The target is a ribonucleoside-diphosphate reductase from a viral metagenome.

Target sequence: MDALPRERLPHTREGVTRKLCLAGHEAYVTVNAYPDGRVGEMFMTLVGESGTEAQMYANAALQAASIALQYGAPLRSFVEHWRGTHADVCGFTGDTAMPSATGMLDLLAQWLQREWPEQASGASLPPPEREDNDGQSTD

Starting minibinder: MRARITLTDDGTVRVQPEGMREVTTRLAADRASLIGVTADGRLVLAYYRADDFDPRVAIIDPDGNIVREMDPDAYARLVRENR

The two are predicted to dock like this:
């Protein structure tokens, strides 16, 4: 009987780190992808939470999600459960693309939908009409 | 920030920020991410040691040496104070 294979990320991985802000609270989120662009790993550092249980649980939760992704769970399963979750830290983000969120997990889910729309939302609409660099900048 | 991170078998971290050269660091980590580049071109890595759920932050010079280590809260304060 074959075990379900875990597809670990290679030693060399392409990643994006985003600073998320919500109601004056900050987090750094890193997402690493397989060579084919599928999201395979996520981890998060909560600013102001060094040594706390909040940081431990955030790290443990994203580590569990990463393992699930590596076993084949779709990213959208996490995103759809995280969107709309409500927590005490909620409100405005200072980012016009994602102006408000009901919690840090909701904000993370919104960001994942923006960055990996096909994976985070399943079948999606065609891309917007035209997108080039004249209106975009790095965060 | 976009970066290519290599976690080598001998325990070193290599980091290639988008559009910059690869730096082989003296940092040992199970997970690492590029969270910033200082005004003088040093790299800022958040990283986790084996069996640790708390991240640490390292500032890395262009030759890959660890110049400074701090917790993420201290790094955030440094960024605010230095604008």
């Amino acid at each position: 009987m074959d075990a379900l294979p875990r597809e670990r990320l290679p030693h060399t991985r392409e990643g994006v780190t985003r600073k998320l802000c919500l109601a004056g609270h900050e987090a750094y989120v890193t997402v690493n992808a397989y060579p084919d662009g599928r999201v395979g790993e996520m981890f998060m550092t909560l600013v102001g939470e060094s040594g706390t249980e909040a940081q431990m649980y955030a790290n443990a939760a994203l580590q569990a999600a990463s393992i699930a992704l590596q076993y084949g769970a779709p990213l959208r399963s996490f995103v759809e459960h995280w969107r709309g979750t409500h927590a005490d830290v909620c409100g405005f983000t200072g980012d016009t693309a994602m102006p408000s969120a009901t919690g840090m997990l909701d904000l993370l889910a919104q960001w994942l939908q923006r960055e990996w729309p096909e994976q985070a939302s399943g079948a999606s609409l065609p891309p917007p009409e035209r997108e080039d660099n004249d209106g975009q900048s790095t965060d | 920030m976009r970066a290519r991170i290599t976690l080598t078998d001998d325990g070193t971290v290599r980091v290639q920020p988008e559009g910059m050269r690869e730096v082989t660091t003296r940092l040992a980590a199970d997970r690492a991410s590029l969270i910033g580049v200082t005004a003088d071109g040093r790299l800022v890595l958040a990283y986790y040691r084996a069996d640790d759920f708390d991240p640490r932050v390292a500032i890395i010079d262009p030759d890959g040496n660890i110049v400074r280590e701090m917790d993420p809260d201290a790094y955030a304060r440094l960024v605010r104070e230095n604008r």

Nothing was tested at the bench, and every structure and effect on binding described here was predicted by a model.

## Trial 1: R31Q+F53V

For the R31Q+F53V variant, predicted affinity declined relative to the parent sequence, at this point the starting design. The binder's Arg31 had hydrogen-bonded to the target's Asn59, and glutamine did not. In a binder loop, Phe53 had rested against the target's helical residues Met56, Asn59 and Ala60, whereas the shorter valine kept only a backbone bond to Asn59. Either swap could have been responsible, and neither was retained.

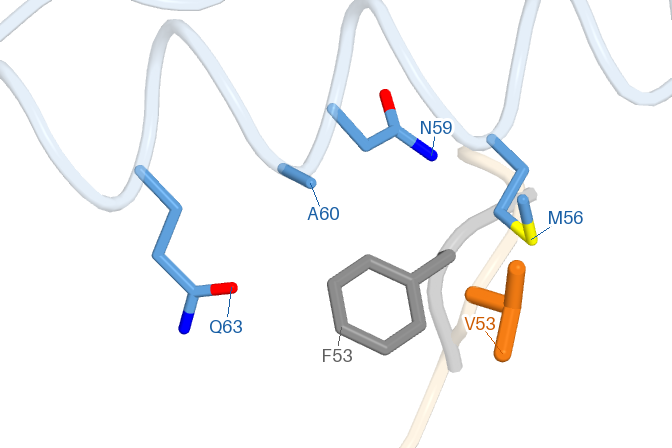
F53V near the target's Met56, Asn59, Ala60 and Gln63, with the old side chain gray, the new one orange and target residues blue. Only one of the repeated predictions is pictured each time, with dashes for its possible hydrogen bonds; the description keeps to bonds found in a majority of the models.

## Trial 2: I5E+F53D

Following I5E+F53D, the modelled complex was much less stable. Glu5, in the binder's first strand, preserved the backbone pairing with the target's Arg13 and added a hydrogen bond to its Asn32. Asp53 gave up the ring's packing against the target helix. Placing a charge beside the nonpolar Met56 and Ala60 was plausibly costly, though Glu5 may have contributed.

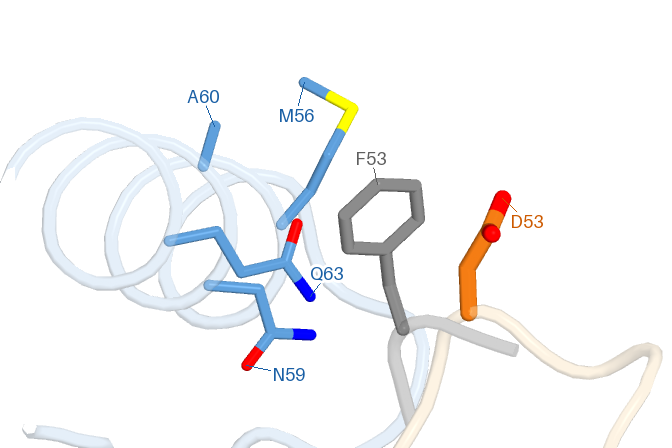
F53D beside the target's Met56, Asn59, Ala60 and Gln63.

## Trial 3: A3H+I5Y

Predicted affinity after A3H+I5Y stood below that of the parent sequence. Both first-strand residues kept their backbone bonds and gained hydrogen bonds to the target's Asn32. His3 also touched the target's Gly15 and Val16, and Tyr5 its Arg13. These additions did not explain the decline, although the bulkier rings may have crowded the paired strands.

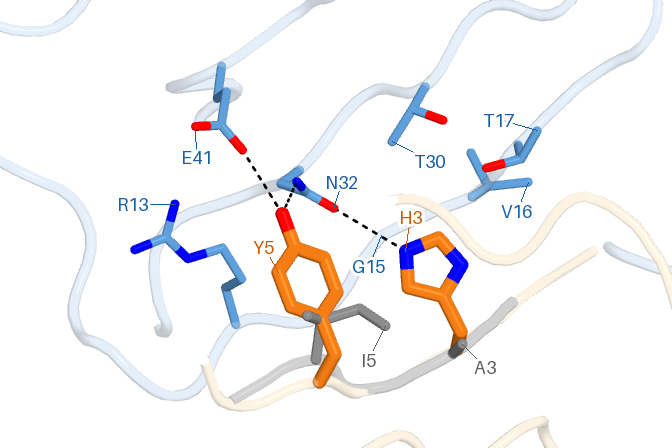
A3H+I5Y with the target's Arg13, Gly15, Val16, Thr30 and Asn32.

## Trial 4: R4N

R4N was roughly binding-neutral in the model and was not adopted. The binder's Arg4 had lain against the target's Thr12 and formed a salt bridge with its Glu14, while asparagine merely touched Glu14. The charge pair therefore seemed dispensable, as salt bridges often are when water competes for them.

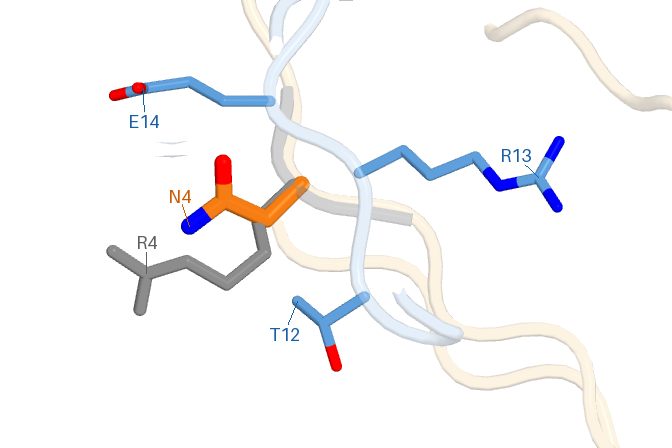
R4N opposite the target's Thr12, Arg13 and Glu14.

## Trial 5: L34G+F53D

The predicted grip of the L34G+F53D variant loosened sharply. Gly34, in the binder's third strand, kept leucine's backbone bond to the target's Thr17, but Asp53 again lost the packing against the target helix. A second large decline involving F53D cast suspicion on that swap, though glycine could also have made the strand too flexible.

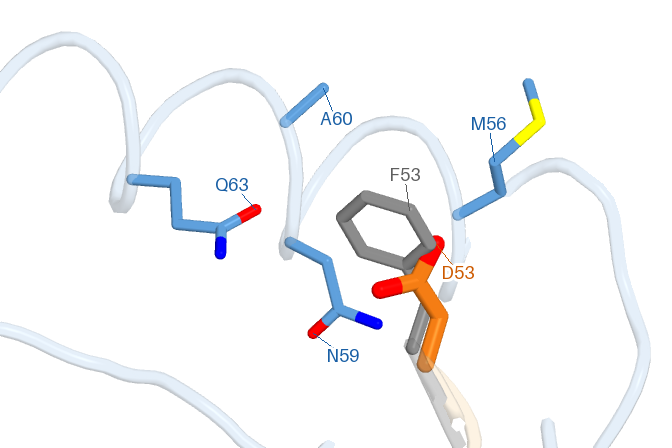
F53D facing the target's Met56, Asn59, Ala60 and Gln63.

## Trial 6: I35L

In the model, I35L rendered the binder no more or less sticky toward the target, and the parent sequence stayed. Leucine met the target's Tyr28 just as isoleucine had. The position evidently accepted either branching pattern in a nonpolar side chain of this size.

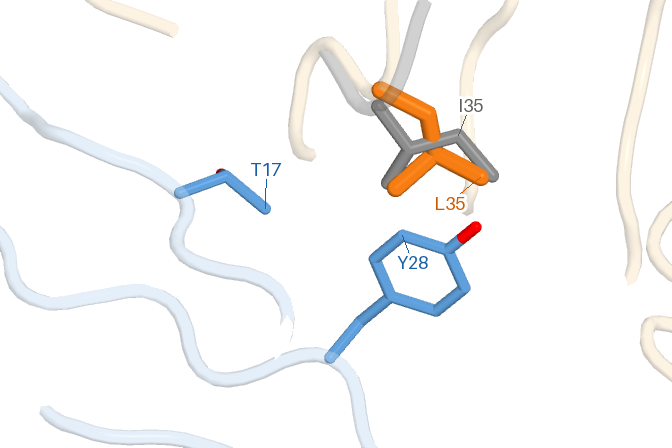
I35L near the target's Thr17 and Tyr28.

## Trial 7: D9H+S33T

For the D9H+S33T variant, computed affinity declined. In a binder loop, His9 leaned against the target's His11 but lost the hydrogen bond that aspartate had made to it. Thr33 kept serine's contacts with the target's Thr30 and Phe43 and added a bond to its Thr17. The lost bond or threonine's extra methyl group may have outweighed that addition.

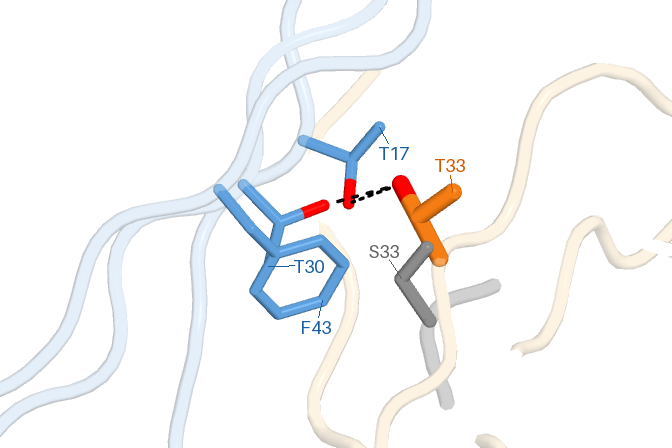
S33T among the target's Thr17, Thr30 and Phe43.

## Trial 8: D54Q

Following D54Q, the predicted complex was more stable, and this variant became the parent sequence. The binder's Asp54 had hydrogen-bonded to the backbone of the target's Gly51. Glutamine kept that bond, reached the backbone of Thr52 and nestled against Gly51 and Gln55. Its longer, neutral side chain can both donate and accept hydrogen bonds, which probably suited this target loop. Next door, the binder's Phe53 gained contact with the target's Gln63.

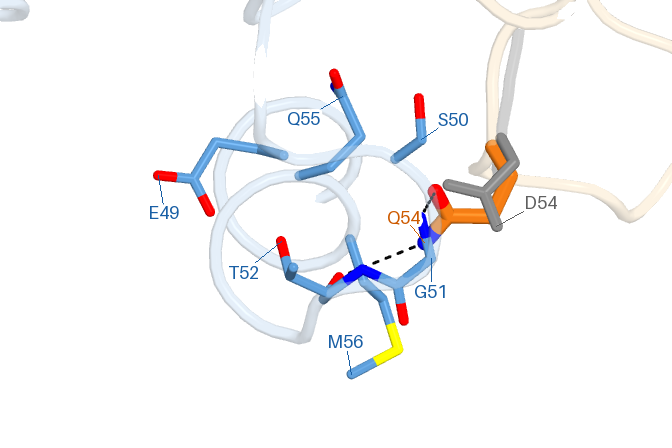
D54Q with the target's Gly51, Thr52, Gln55 and their neighbors.

## Trial 9: R2K

Predicted affinity after R2K stood about level with that of the parent sequence, which was kept. Lysine lay against the target's Val16 as arginine had. Both offer a positive charge on a long aliphatic stem, which probably made them interchangeable here.

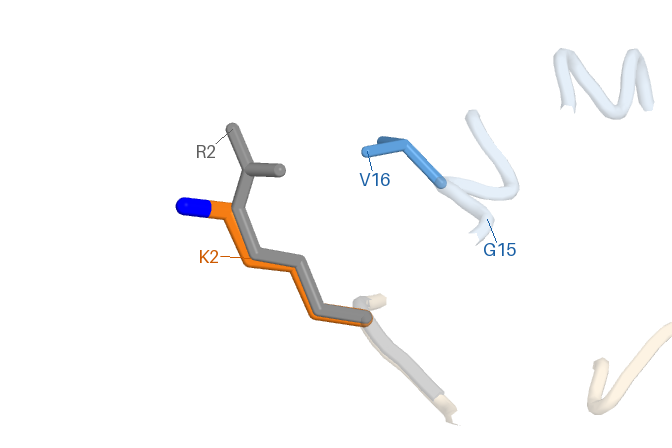
R2K beside the target's Gly15 and Val16.

## Trial 10: Y48K+F53D

Y48K+F53D was a predicted loss for binding. Tyr48, in the binder's fourth strand, had lain against the target's Phe43 and hydrogen-bonded to Thr45, Asn59 and the Met44 backbone, whereas lysine found no lasting partner. Asp53 again lost the helix packing, and the binder's Gln54 shed the contacts it had gained. Removing both rings apparently weakened the whole patch, but their shares could not be separated.

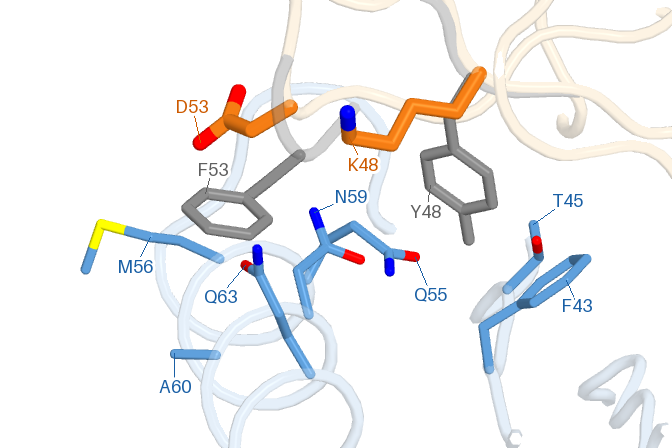
Y48K+F53D with the target's Phe43, Thr45, Met56, Asn59, Ala60 and Gln63.

## Trial 11: A3P+F53W

The predicted grip of the A3P+F53W variant loosened greatly. The model could not place this binder reliably, so its contacts were unknown. Proline lacks an amide hydrogen and may have disrupted the backbone pairing between the binder's Ala3 and the target's Gly15. Tryptophan may also have been too large for the space Phe53 had filled.

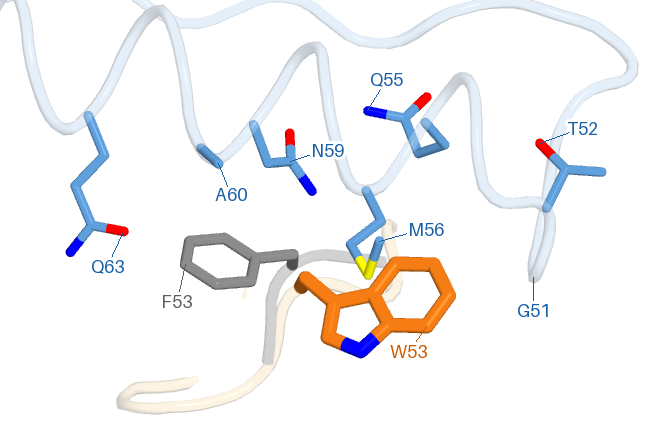
F53W near the target's Gln55, Met56, Asn59, Ala60 and Gln63.

## Trial 12: I5V+D71E

In the model, I5V+D71E rendered the binder less sticky toward the target. Val5 still paired with the backbone of the target's Arg13, and Glu71 touched its Ser50 as aspartate had. The binder's Asp73 lost a bond to the Ser50 backbone, but otherwise the contacts offered little explanation.

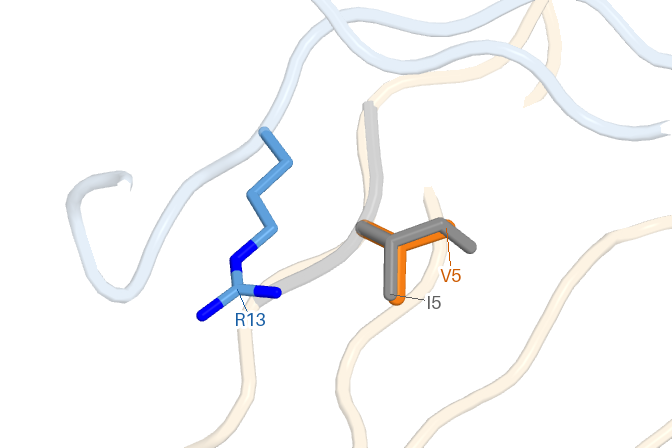
I5V opposite the target's Arg13.

## Trial 13: L34P+I35F

For the L34P+I35F variant, predicted affinity improved, and both swaps entered the parent sequence. Pro34 gave up the backbone bond to the target's Thr17 and only grazed that residue. Phe35 kept the contact with the target's Tyr28 and extended to Thr45, while the binder's Ile5 and Leu7 settled against the target's Arg13. The broader ring may have covered the target's sheet better, or proline may have reshaped the strand favorably. Neither swap was tested alone.

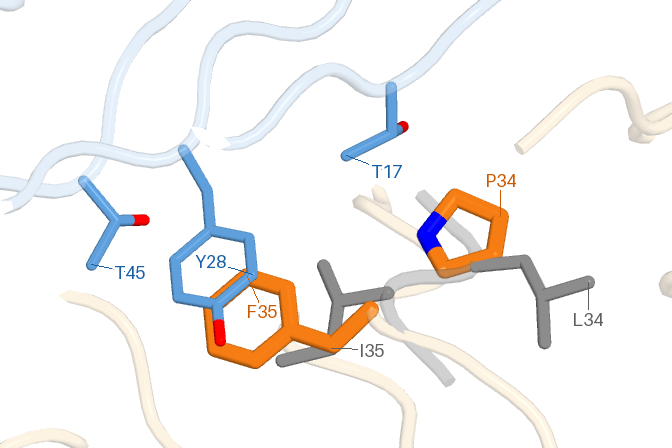
L34P+I35F with the target's Thr17, Tyr28 and Thr45.

## Trial 14: P34L+Q54L

Following P34L+Q54L, the modelled complex was far less stable. Restoring the binder's Leu34 did not restore its bond to the target's Thr17. Leu54 still touched the target's Gly51 and Gln55 but could not hydrogen-bond to the Gly51 and Thr52 backbone. This suggested that position 54 needed a polar tip as well as bulk, though losing proline may also have mattered.

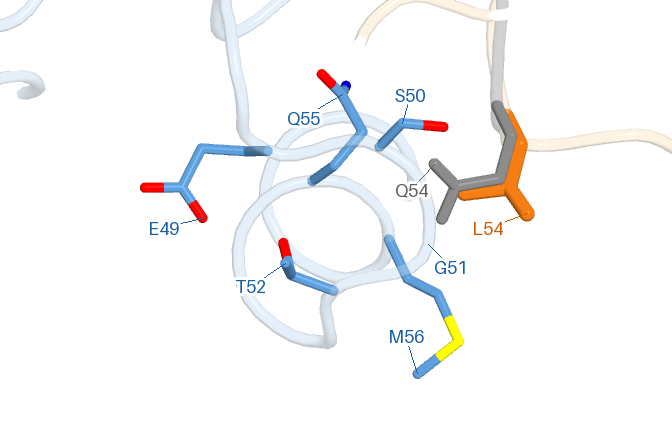
Q54L beside the target's Gly51, Thr52, Gln55 and their neighbors.

## Trial 15: A3M

Predicted affinity after A3M stood far below that of the parent sequence. Methionine kept the backbone bond to the target's Gly15 and added contacts with Gly15 and Thr30, yet the binder's Leu7 came away from the target's Arg13. This single swap suggested that position 3 had little spare room, consistent with the declines in the histidine and proline variants.

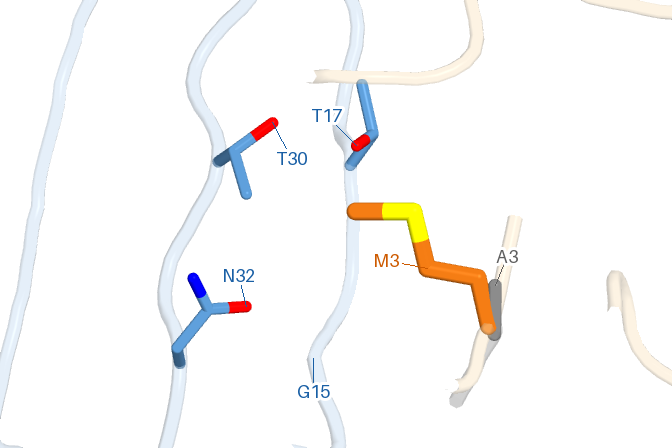
A3M among the target's Gly15, Thr17, Thr30 and Asn32.

## Trial 16: M1S+P72F

M1S+P72F was a loss for binding in the model. Ser1 preserved the backbone pairing with the target's Thr17. In the binder's helix, Phe72 kept proline's contact with the target's Thr45 and also reached Tyr28 and Val47, while the binder's Phe35 lost Thr45. The two rings may have competed for one patch, although an effect of Ser1 could not be excluded.

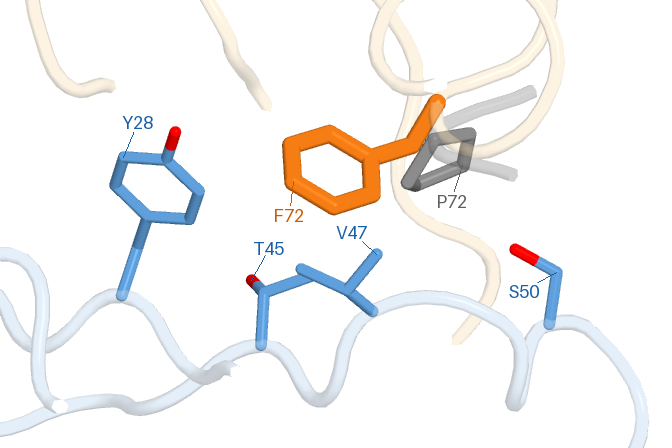
P72F with the target's Tyr28, Thr45, Val47 and Ser50.

## Trial 17: F53L

The predicted grip of the F53L variant neither tightened nor loosened appreciably, and Phe53 was retained. Leucine still covered the target's Met56, Asn59 and Ala60, missing only Gln63. An aromatic ring thus seemed unnecessary, provided that a nonpolar side chain could reach the helix, as valine and aspartate had not.

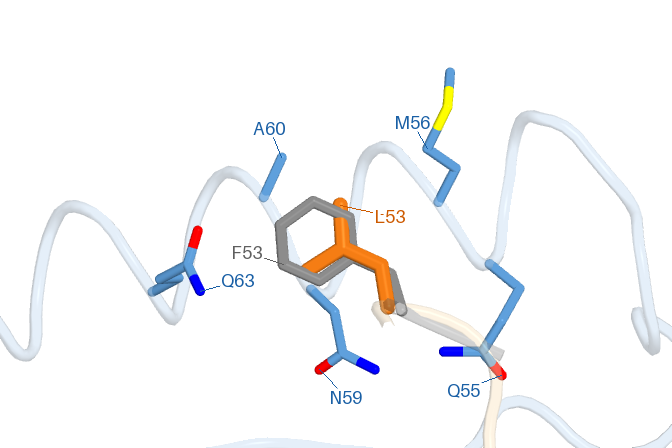
F53L against the target's Gln55, Met56, Asn59, Ala60 and Gln63.

## Trial 18: D9N+F35T

In the model, D9N+F35T rendered the binder less sticky toward the target. Asn9 lost aspartate's hydrogen bond and only brushed the target's His11. The smaller, more polar Thr35 still touched the target's Tyr28 but no longer reached Thr45. Either loss could have accounted for the decline, and both swaps were dropped.

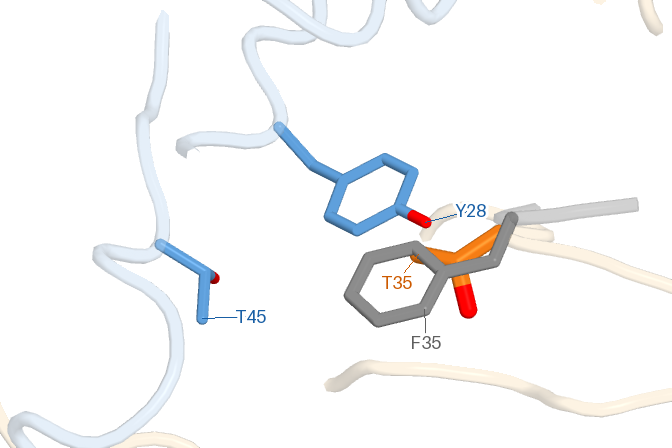
F35T near the target's Tyr28 and Thr45.

## What the target wants

The best design carried L34P+I35F+D54Q and was predicted to bind far better than the starting minibinder.

Final sequence: MRARITLTDDGTVRVQPEGMREVTTRLAADRASPFGVTADGRLVLAYYRADDFQPRVAIIDPDGNIVREMDPDAYARLVRENR

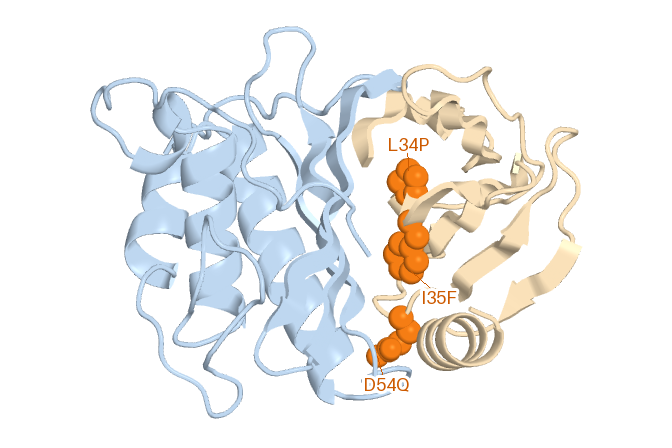
The whole final complex, with the target pale blue, the binder pale orange and the side chains that differ from the start as orange spheres.

The predictions favored a first binder strand that paired, through positions 1, 3, 5 and 7, with the backbone of the target's Thr17, Gly15, Arg13 and His11. Small alanine suited position 3, and no variant replacing Ile5 or Asp9 did as well as its parent, although those swaps always came in pairs. Binder positions 2 and 4 were more forgiving.

Over the target's sheet, the model favored Phe35 together with Pro34 at Tyr28 and Thr45, and a tyrosine at binder position 48 that combined packing against Phe43 with hydrogen bonding. The target helix around Met56 and Ala60 was best served by phenylalanine or leucine at binder position 53. The clearest single predicted gain came from a long, neutral, polar glutamine at position 54, bonded to the backbone of the target's Gly51 and Thr52.

The predictions argued against bulk at binder position 3 and, less directly, against a charged or short side chain at 53, a purely nonpolar one at 54 and a large ring at 72. Added contacts often came with weaker predicted binding, so a larger side chain seemed worthwhile only where it left its neighbors' packing largely intact.